# Tuning a nanobody against a DUF7674 protein

The starting design is a 115-residue nanobody with no reliably predicted position on its target, a DUF7674 domain-containing protein from Bacteroidota. All structures and effects here are computed, and none has been checked by experiment.

Target sequence: MRNQVKTASSKAIQFAEITKNLIRKGNIARAKRCLGIAEQMLKSGNAETKNAISNIYVFSVSTFMEIHKCTIANLFPPMLRKEYIAQVNASGV

Starting nanobody: QLQLVESGGGLVQAGGSMRLSCAASRNVDISYVGWHRQAPGKQRELVAKIGDGTTNYADSVKGRFTISRDNTKNTVYLQMNSLKVEDTAVYYCAAYIRGTWKTYWGQGTQVTVSS

The two are predicted to dock like this:
Amino acid sequence: MRNQVKTASSKAIQFAEITKNLIRKGNIARAKRCLGIAEQMLKSGNAETKNAISNIYVFSVSTFMEIHKCTIANLFPPMLRKEYIAQVNASGV
Amino acid sequence: QLQLVESGGGLVQAGGSMRLSCAASRNVDISYVGWHRQAPGKQRELVAKIGDGTTNYADSVKGRFTISRDNTKNTVYLQMNSLKVEDTAVYYCAAYIRGTWKTYWGQGTQVTVSS
């Protein structure tokens, strides 16, 4: 039996879905812990990890928050919020 | 098994045009769509998005690229005009699909712009 190797991209996809599910279920304390872990990964991760957090995790979670009218400013830690703002300014929102 | 499939990529000369498509494998309500790209040796970047009442573009593609959605909402397009060598990348679509509570990512389509 061989286990499938997970990439930084596939891990970030999965992590974003976990975080969104916690928000959907109202478990804000655990959602904030997940956002804190993602914050540290963006701060201190390798280039592949930083890119996956920036372009997959932040995009996925922030898009979800926008659609469901969640307050990003109250939930995102500083590095994630800075990344979100950069994506919004690049896309002209 | 719901999948997003990109198509329409290929080789094009600078100044040319190309249209990318992103289609869900079945008829679903695509709520929010982004096109991302990743050039060789570069980080992935958001290029265009369409959703919640607005369309938005990266500064590097404004005026040249247009994102649109068909009226059934299960196919999204990226029209790329006045292509530059710098637009060479793998292009990925990403979509939030209502009812699934998930964001889906395509596997990518290569766009190569030659001078």

Each step mutates the parent sequence, meaning the best design so far, and is compared with it. Mutations are always in the nanobody, whose binding loops are CDR1, CDR2 and CDR3. Numbering is sequential along each chain and follows no antibody scheme.

## Step 1. Positions 49 and 56

CDR2 receives K to F at position 49 and N to Y at position 56. Neither original residue has known contacts. Predicted affinity is lower, so the parent sequence stays. The variant has no reliable placement either, which leaves the loss unexplained.

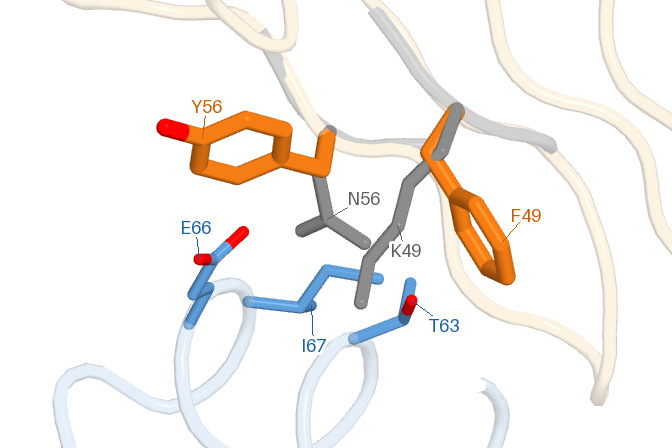
K to F at position 49 and N to Y at position 56, overlaid near target T63, E66 and I67, with old side chains gray, new ones orange and target residues blue. The close-ups each come from a single predicted structure, whose polar contacts are dashed; the text follows the consensus of the predictions, so the two can differ.

## Step 2. Positions 32 and 94

Y to F at position 32 removes a hydroxyl from CDR1, and A to S at position 94 adds one to CDR3. The original contacts are again unknown. The predicted effect is negative, and the pair is dropped. With the placement still uncertain, no contact accounts for this.

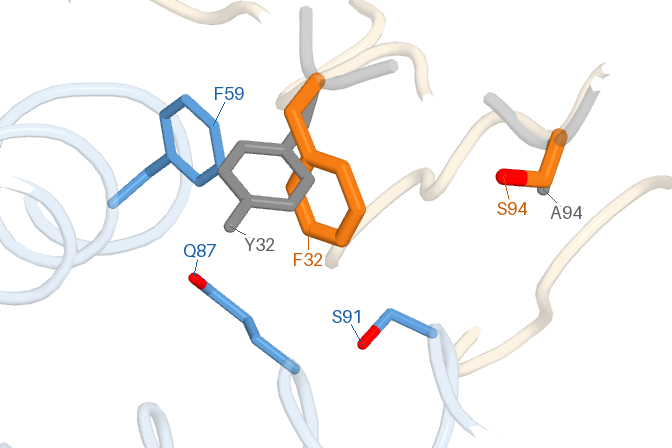
Y to F at position 32 and A to S at position 94, overlaid near target F59, Q87 and S91.

## Step 3. Position 56

N to I at position 56 replaces a polar residue of unknown contacts with a branched hydrophobic one. This variant is predicted to bind better and becomes the parent sequence. The nanobody now has a defined placement, with I56 against target V88 and A90. Covering those nonpolar side chains plausibly helps CDR2 settle.

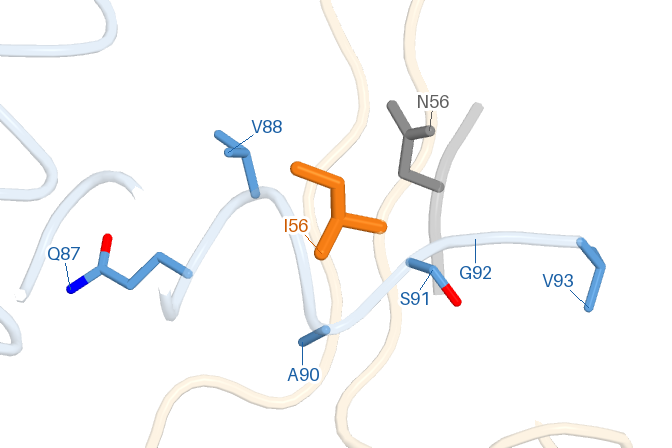
N to I at position 56, with target Q87, V88, A90 and S91.

## Step 4. Positions 32 and 103

The mutations are Y to L at position 32 and T to I at position 103. Y32 rests on target F59, T63 and I67. T103, in CDR3, hydrogen-bonds to target K20 and S60, and through its backbone to E17.

The predicted loss is large, and the parent sequence stands. The variant cannot be placed reliably. Isoleucine lacks threonine's hydroxyl and leucine lacks tyrosine's ring, so either could be responsible.

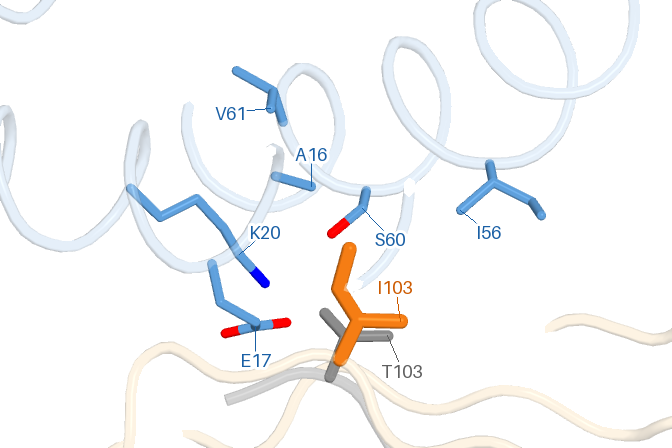
T to I at position 103, overlaid near target E17, K20 and S60.

## Step 5. Positions 96 and 103

CDR3 takes Y to R at position 96 and T to P at position 103. Y96 lies against target F64 and I67 and hydrogen-bonds to H68, while T103 bonds to target E17, K20 and S60.

Predicted affinity is far lower, so neither is kept. No dependable complex emerges. Arginine would bring charge to a nonpolar patch, and proline has neither a hydroxyl nor a backbone NH, making both plausible causes.

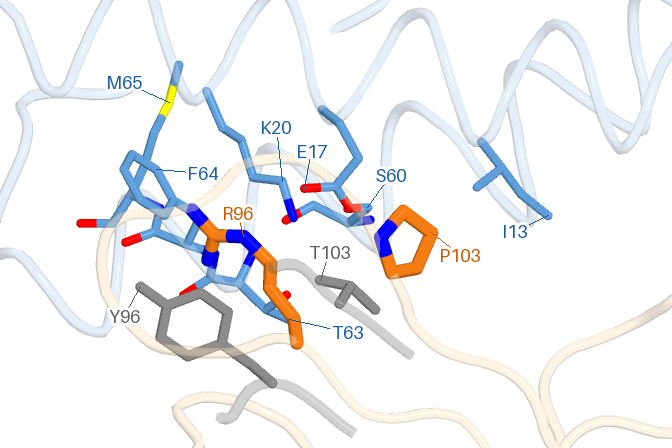
Y to R at position 96 and T to P at position 103, overlaid near target E17, K20, S60 and F64.

## Step 6. Positions 32 and 49

This step pairs Y to F at position 32 with K to R at position 49. Y32 touches target F59, T63 and I67. K49 touches target F59 and T63 and forms a salt bridge with E66.

The result is a predicted gain, and both mutations enter the parent sequence. F32 meets target T63, E66 and I67, while R49 keeps F59 and the salt bridge. Nanobody S31 gains contact with target I67, and nanobody Q43 loses its hydrogen bond to target N51. Phenylalanine may suit the nonpolar surface around I67, and arginine's broad charged group may pair better with E66, but their contributions cannot be separated.

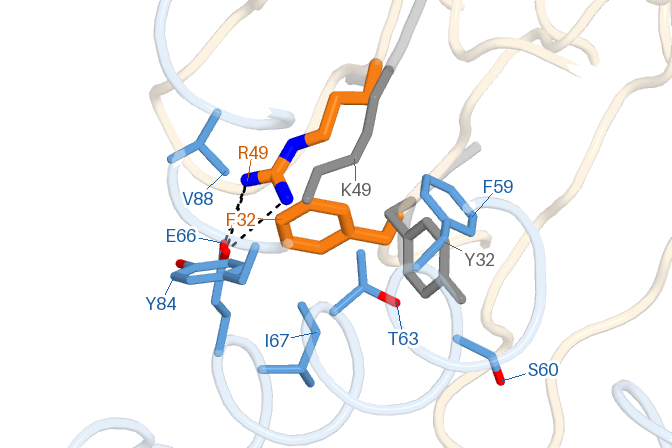
Y to F at position 32 and K to R at position 49, with target F59, T63, E66 and I67.

## Step 7. Positions 94 and 103

A to L at position 94 comes with T to E at position 103. A94 sits against target F59, and T103 bonds to target E17, K20 and S60.

The variant is predicted to bind far worse and is set aside. Its placement is uncertain. Leucine may crowd F59, or the new glutamate may be repelled by E17.

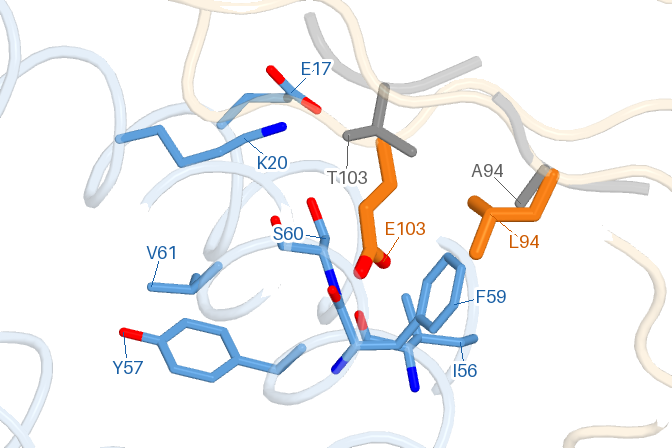
A to L at position 94 and T to E at position 103, overlaid near target E17, K20 and F59.

## Step 8. Positions 49 and 102

R to K at position 49 restores the starting lysine, alongside K to F at position 102 in CDR3. R49 touches target F59 and pairs with E66, while K102 lies against target E17.

The predicted effect is strongly negative, leaving the parent sequence as it is. The complex is no longer well defined. Lysine at 49 allows a defined complex in step 3, so removing the positive charge beside E17 is a suspect, though it is not tested alone.

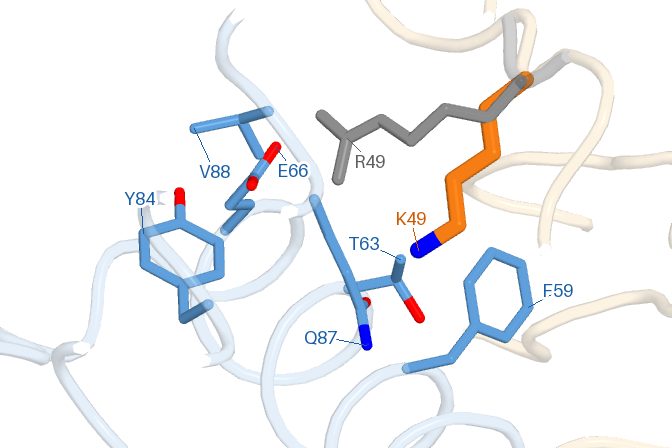
R to K at position 49, overlaid near target F59, T63 and E66.

## Step 9. Positions 49 and 103

Here the mutations are R to M at position 49 and T to Y at position 103. R49 contacts target F59 and E66, and T103 bonds to target E17, K20 and S60.

A large predicted loss follows, and both are discarded. The nanobody finds no clear position. Methionine cannot form a salt bridge, and tyrosine may be too bulky for threonine's place.

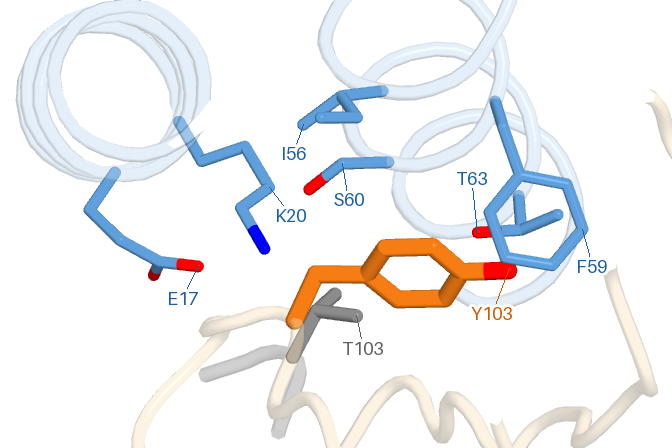
T to Y at position 103, overlaid near target E17, K20 and S60.

## Step 10. Positions 34 and 96

G to E at position 34, in CDR1, accompanies Y to T at position 96. G34 only grazes target F59. Y96 contacts target F64, I67 and H68, hydrogen-bonding to the histidine.

Predicted affinity is much lower, and the parent sequence is retained. No new contacts can be trusted. Glutamate may force a charge against F59, while threonine may be too short to cover F64.

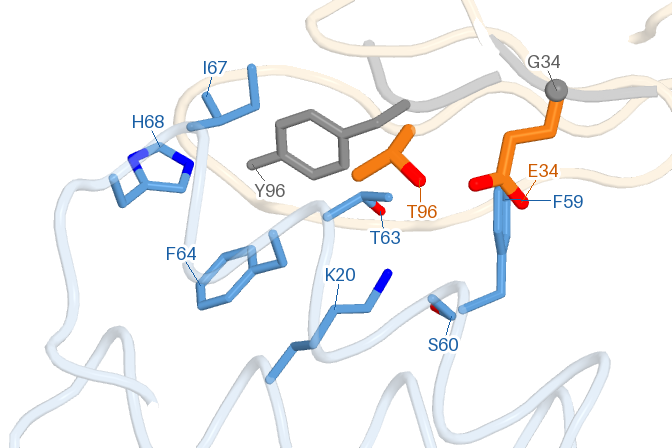
G to E at position 34 and Y to T at position 96, overlaid near target F59, F64, I67 and H68.

## Step 11. Positions 56 and 96

I to N at position 56 restores the starting asparagine, together with Y to L at position 96. Nanobody I56 touches target V88, and Y96 spans target F64, I67 and H68.

The predicted effect is positive, and both mutations are carried forward. N56 still touches V88 and adds a hydrogen bond to its backbone. L96 contacts only F64, but nanobody W101 gains contact with target I67 and a backbone hydrogen bond to K20. Nanobody R49 loses contact with target F59.

Leucine may leave room for W101 to settle, and asparagine may become useful once the rest of the interface holds it near V88. Neither can take sole credit, but comparison with step 3 suggests that a residue's value depends on its surroundings.

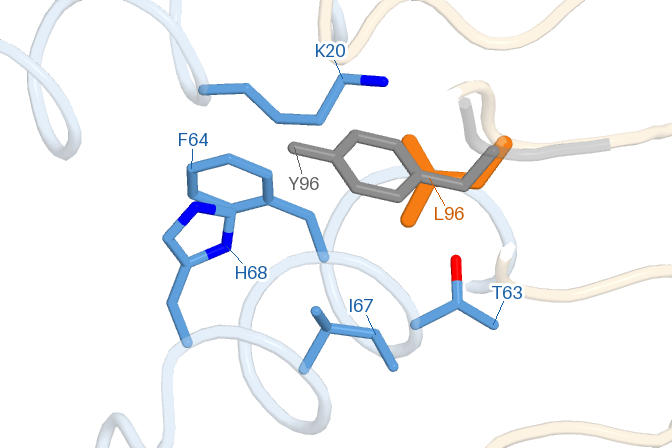
Y to L at position 96, with target K20, F64, I67 and H68.

## Step 12. Positions 96 and 102

L to V at position 96 is combined with K to N at position 102. L96 rests on target F64, and K102 on target E17.

This pair is predicted to bind much worse and is not adopted. The placement becomes unreliable. Valine may fall short of F64, and asparagine removes a positive charge near E17, echoing steps 10 and 8 respectively.

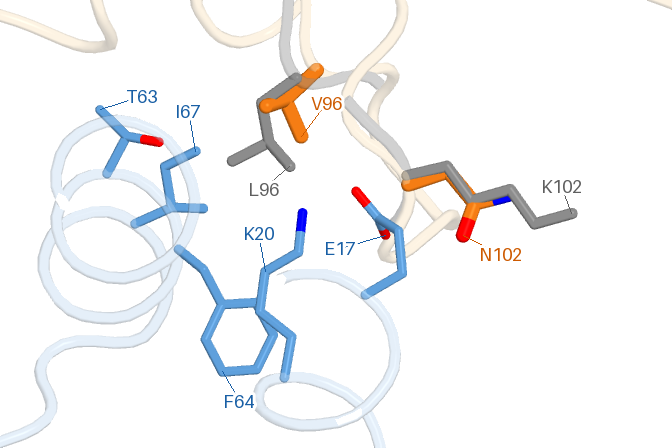
L to V at position 96 and K to N at position 102, with target E17, K20 and F64.

## Step 13. Position 49

R to M at position 49 is now made alone. The arginine forms a salt bridge with target E66. Predicted affinity is far lower, so R49 stays. The variant lacks a dependable placement. Methionine is long and flexible but neutral, which suggests that charge is what this position needs.

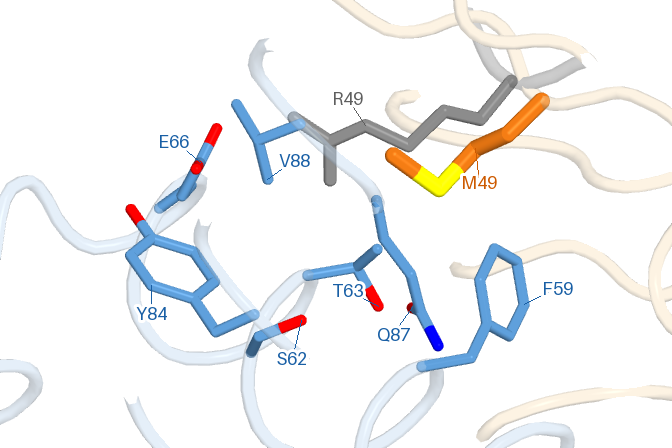
R to M at position 49, with target F59, T63 and E66.

## Step 14. Position 100

T to V at position 100 exchanges a hydroxyl for a methyl group in CDR3, where the threonine just brushes target R24. The predicted loss is large, and T100 is kept. V100 has no consistent target partner, while nanobody L96 gains contact with target I67. These small shifts do not explain so large an effect.

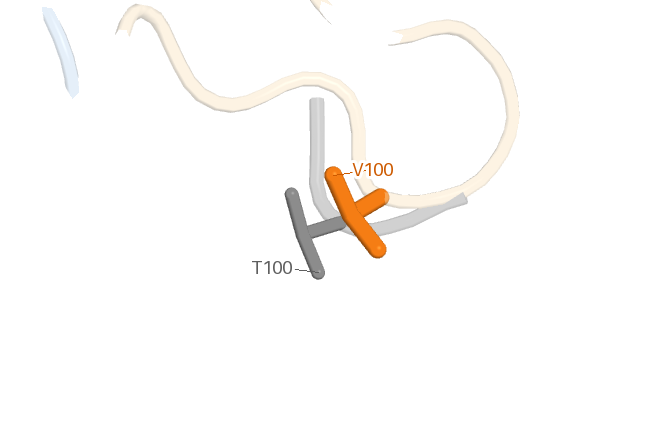
T to V at position 100, with no target residue near enough to be drawn.

## Step 15. Position 54

The mutation is T to H at position 54, a CDR2 residue in marginal contact with target E66. The variant is predicted to bind worse, and the parent sequence stands. H54 touches E66 just as lightly, so the contacts offer no reason for the loss.

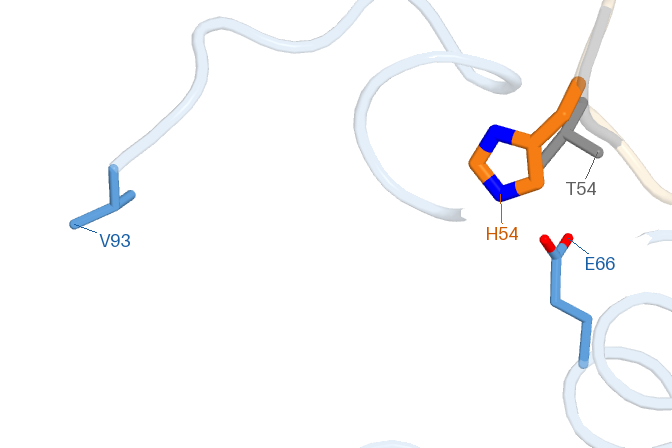
T to H at position 54, with target E66 and V93.

## Step 16. Position 32

F to L at position 32 replaces the ring lying against target T63, E66 and I67. The predicted effect is strongly negative, and F32 remains. L32 touches target F59, T63 and I67, and nanobody L96 also reaches I67. Since contact persists, shape may be the issue: a flat ring could fit this helix better than a branched chain, consistent with step 4.

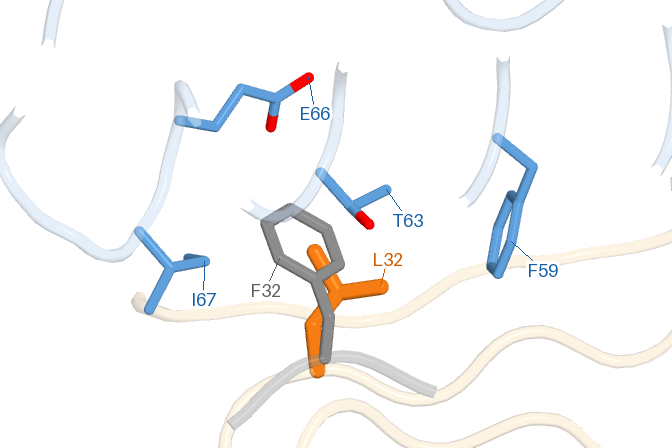
F to L at position 32, with target F59, T63, E66 and I67.

## The best design and what the target wants

The best design is the variant from step 11, predicted to bind far better than the start and with a confidently modelled interface. It carries Y to F at position 32, K to R at position 49 and Y to L at position 96.

Final nanobody: QLQLVESGGGLVQAGGSMRLSCAASRNVDISFVGWHRQAPGKQRELVARIGDGTTNYADSVKGRFTISRDNTKNTVYLQMNSLKVEDTAVYYCAALIRGTWKTYWGQGTQVTVSS

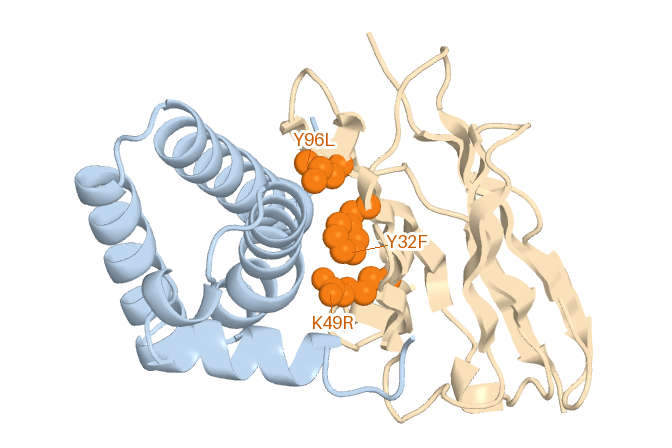
The whole final complex, with the target pale blue, the nanobody pale orange and side chains that differ from the start as orange spheres.

The predictions favor nonpolar cover for the center of this mostly helical site: an aromatic ring at 32 against target T63 and I67, a small alanine at 94 against F59, and leucine at 96 against F64. Nanobody W101 extends that cover to target R24 and H68. The framework contributes too, although it is never varied: H36, L46 and W105 meet target F59, and the R44 backbone bonds to target N51 and N55.

Around this center, the predictions favor matched polar partners. These are arginine at 49 for target E66, lysine at 102 beside E17, and threonine at 103 for hydrogen bonds to E17, K20 and S60. Position 56 can meet target V88 with isoleucine or asparagine, depending on context.

The clearest things to avoid, each a predicted loss on its own, are leucine at 32, methionine at 49, valine at 100 and, less severely, histidine at 54. Replacing G34, A94, K102 or T103, or putting a short or charged side chain at 96, also looks unfavorable, though that evidence comes only from paired mutations.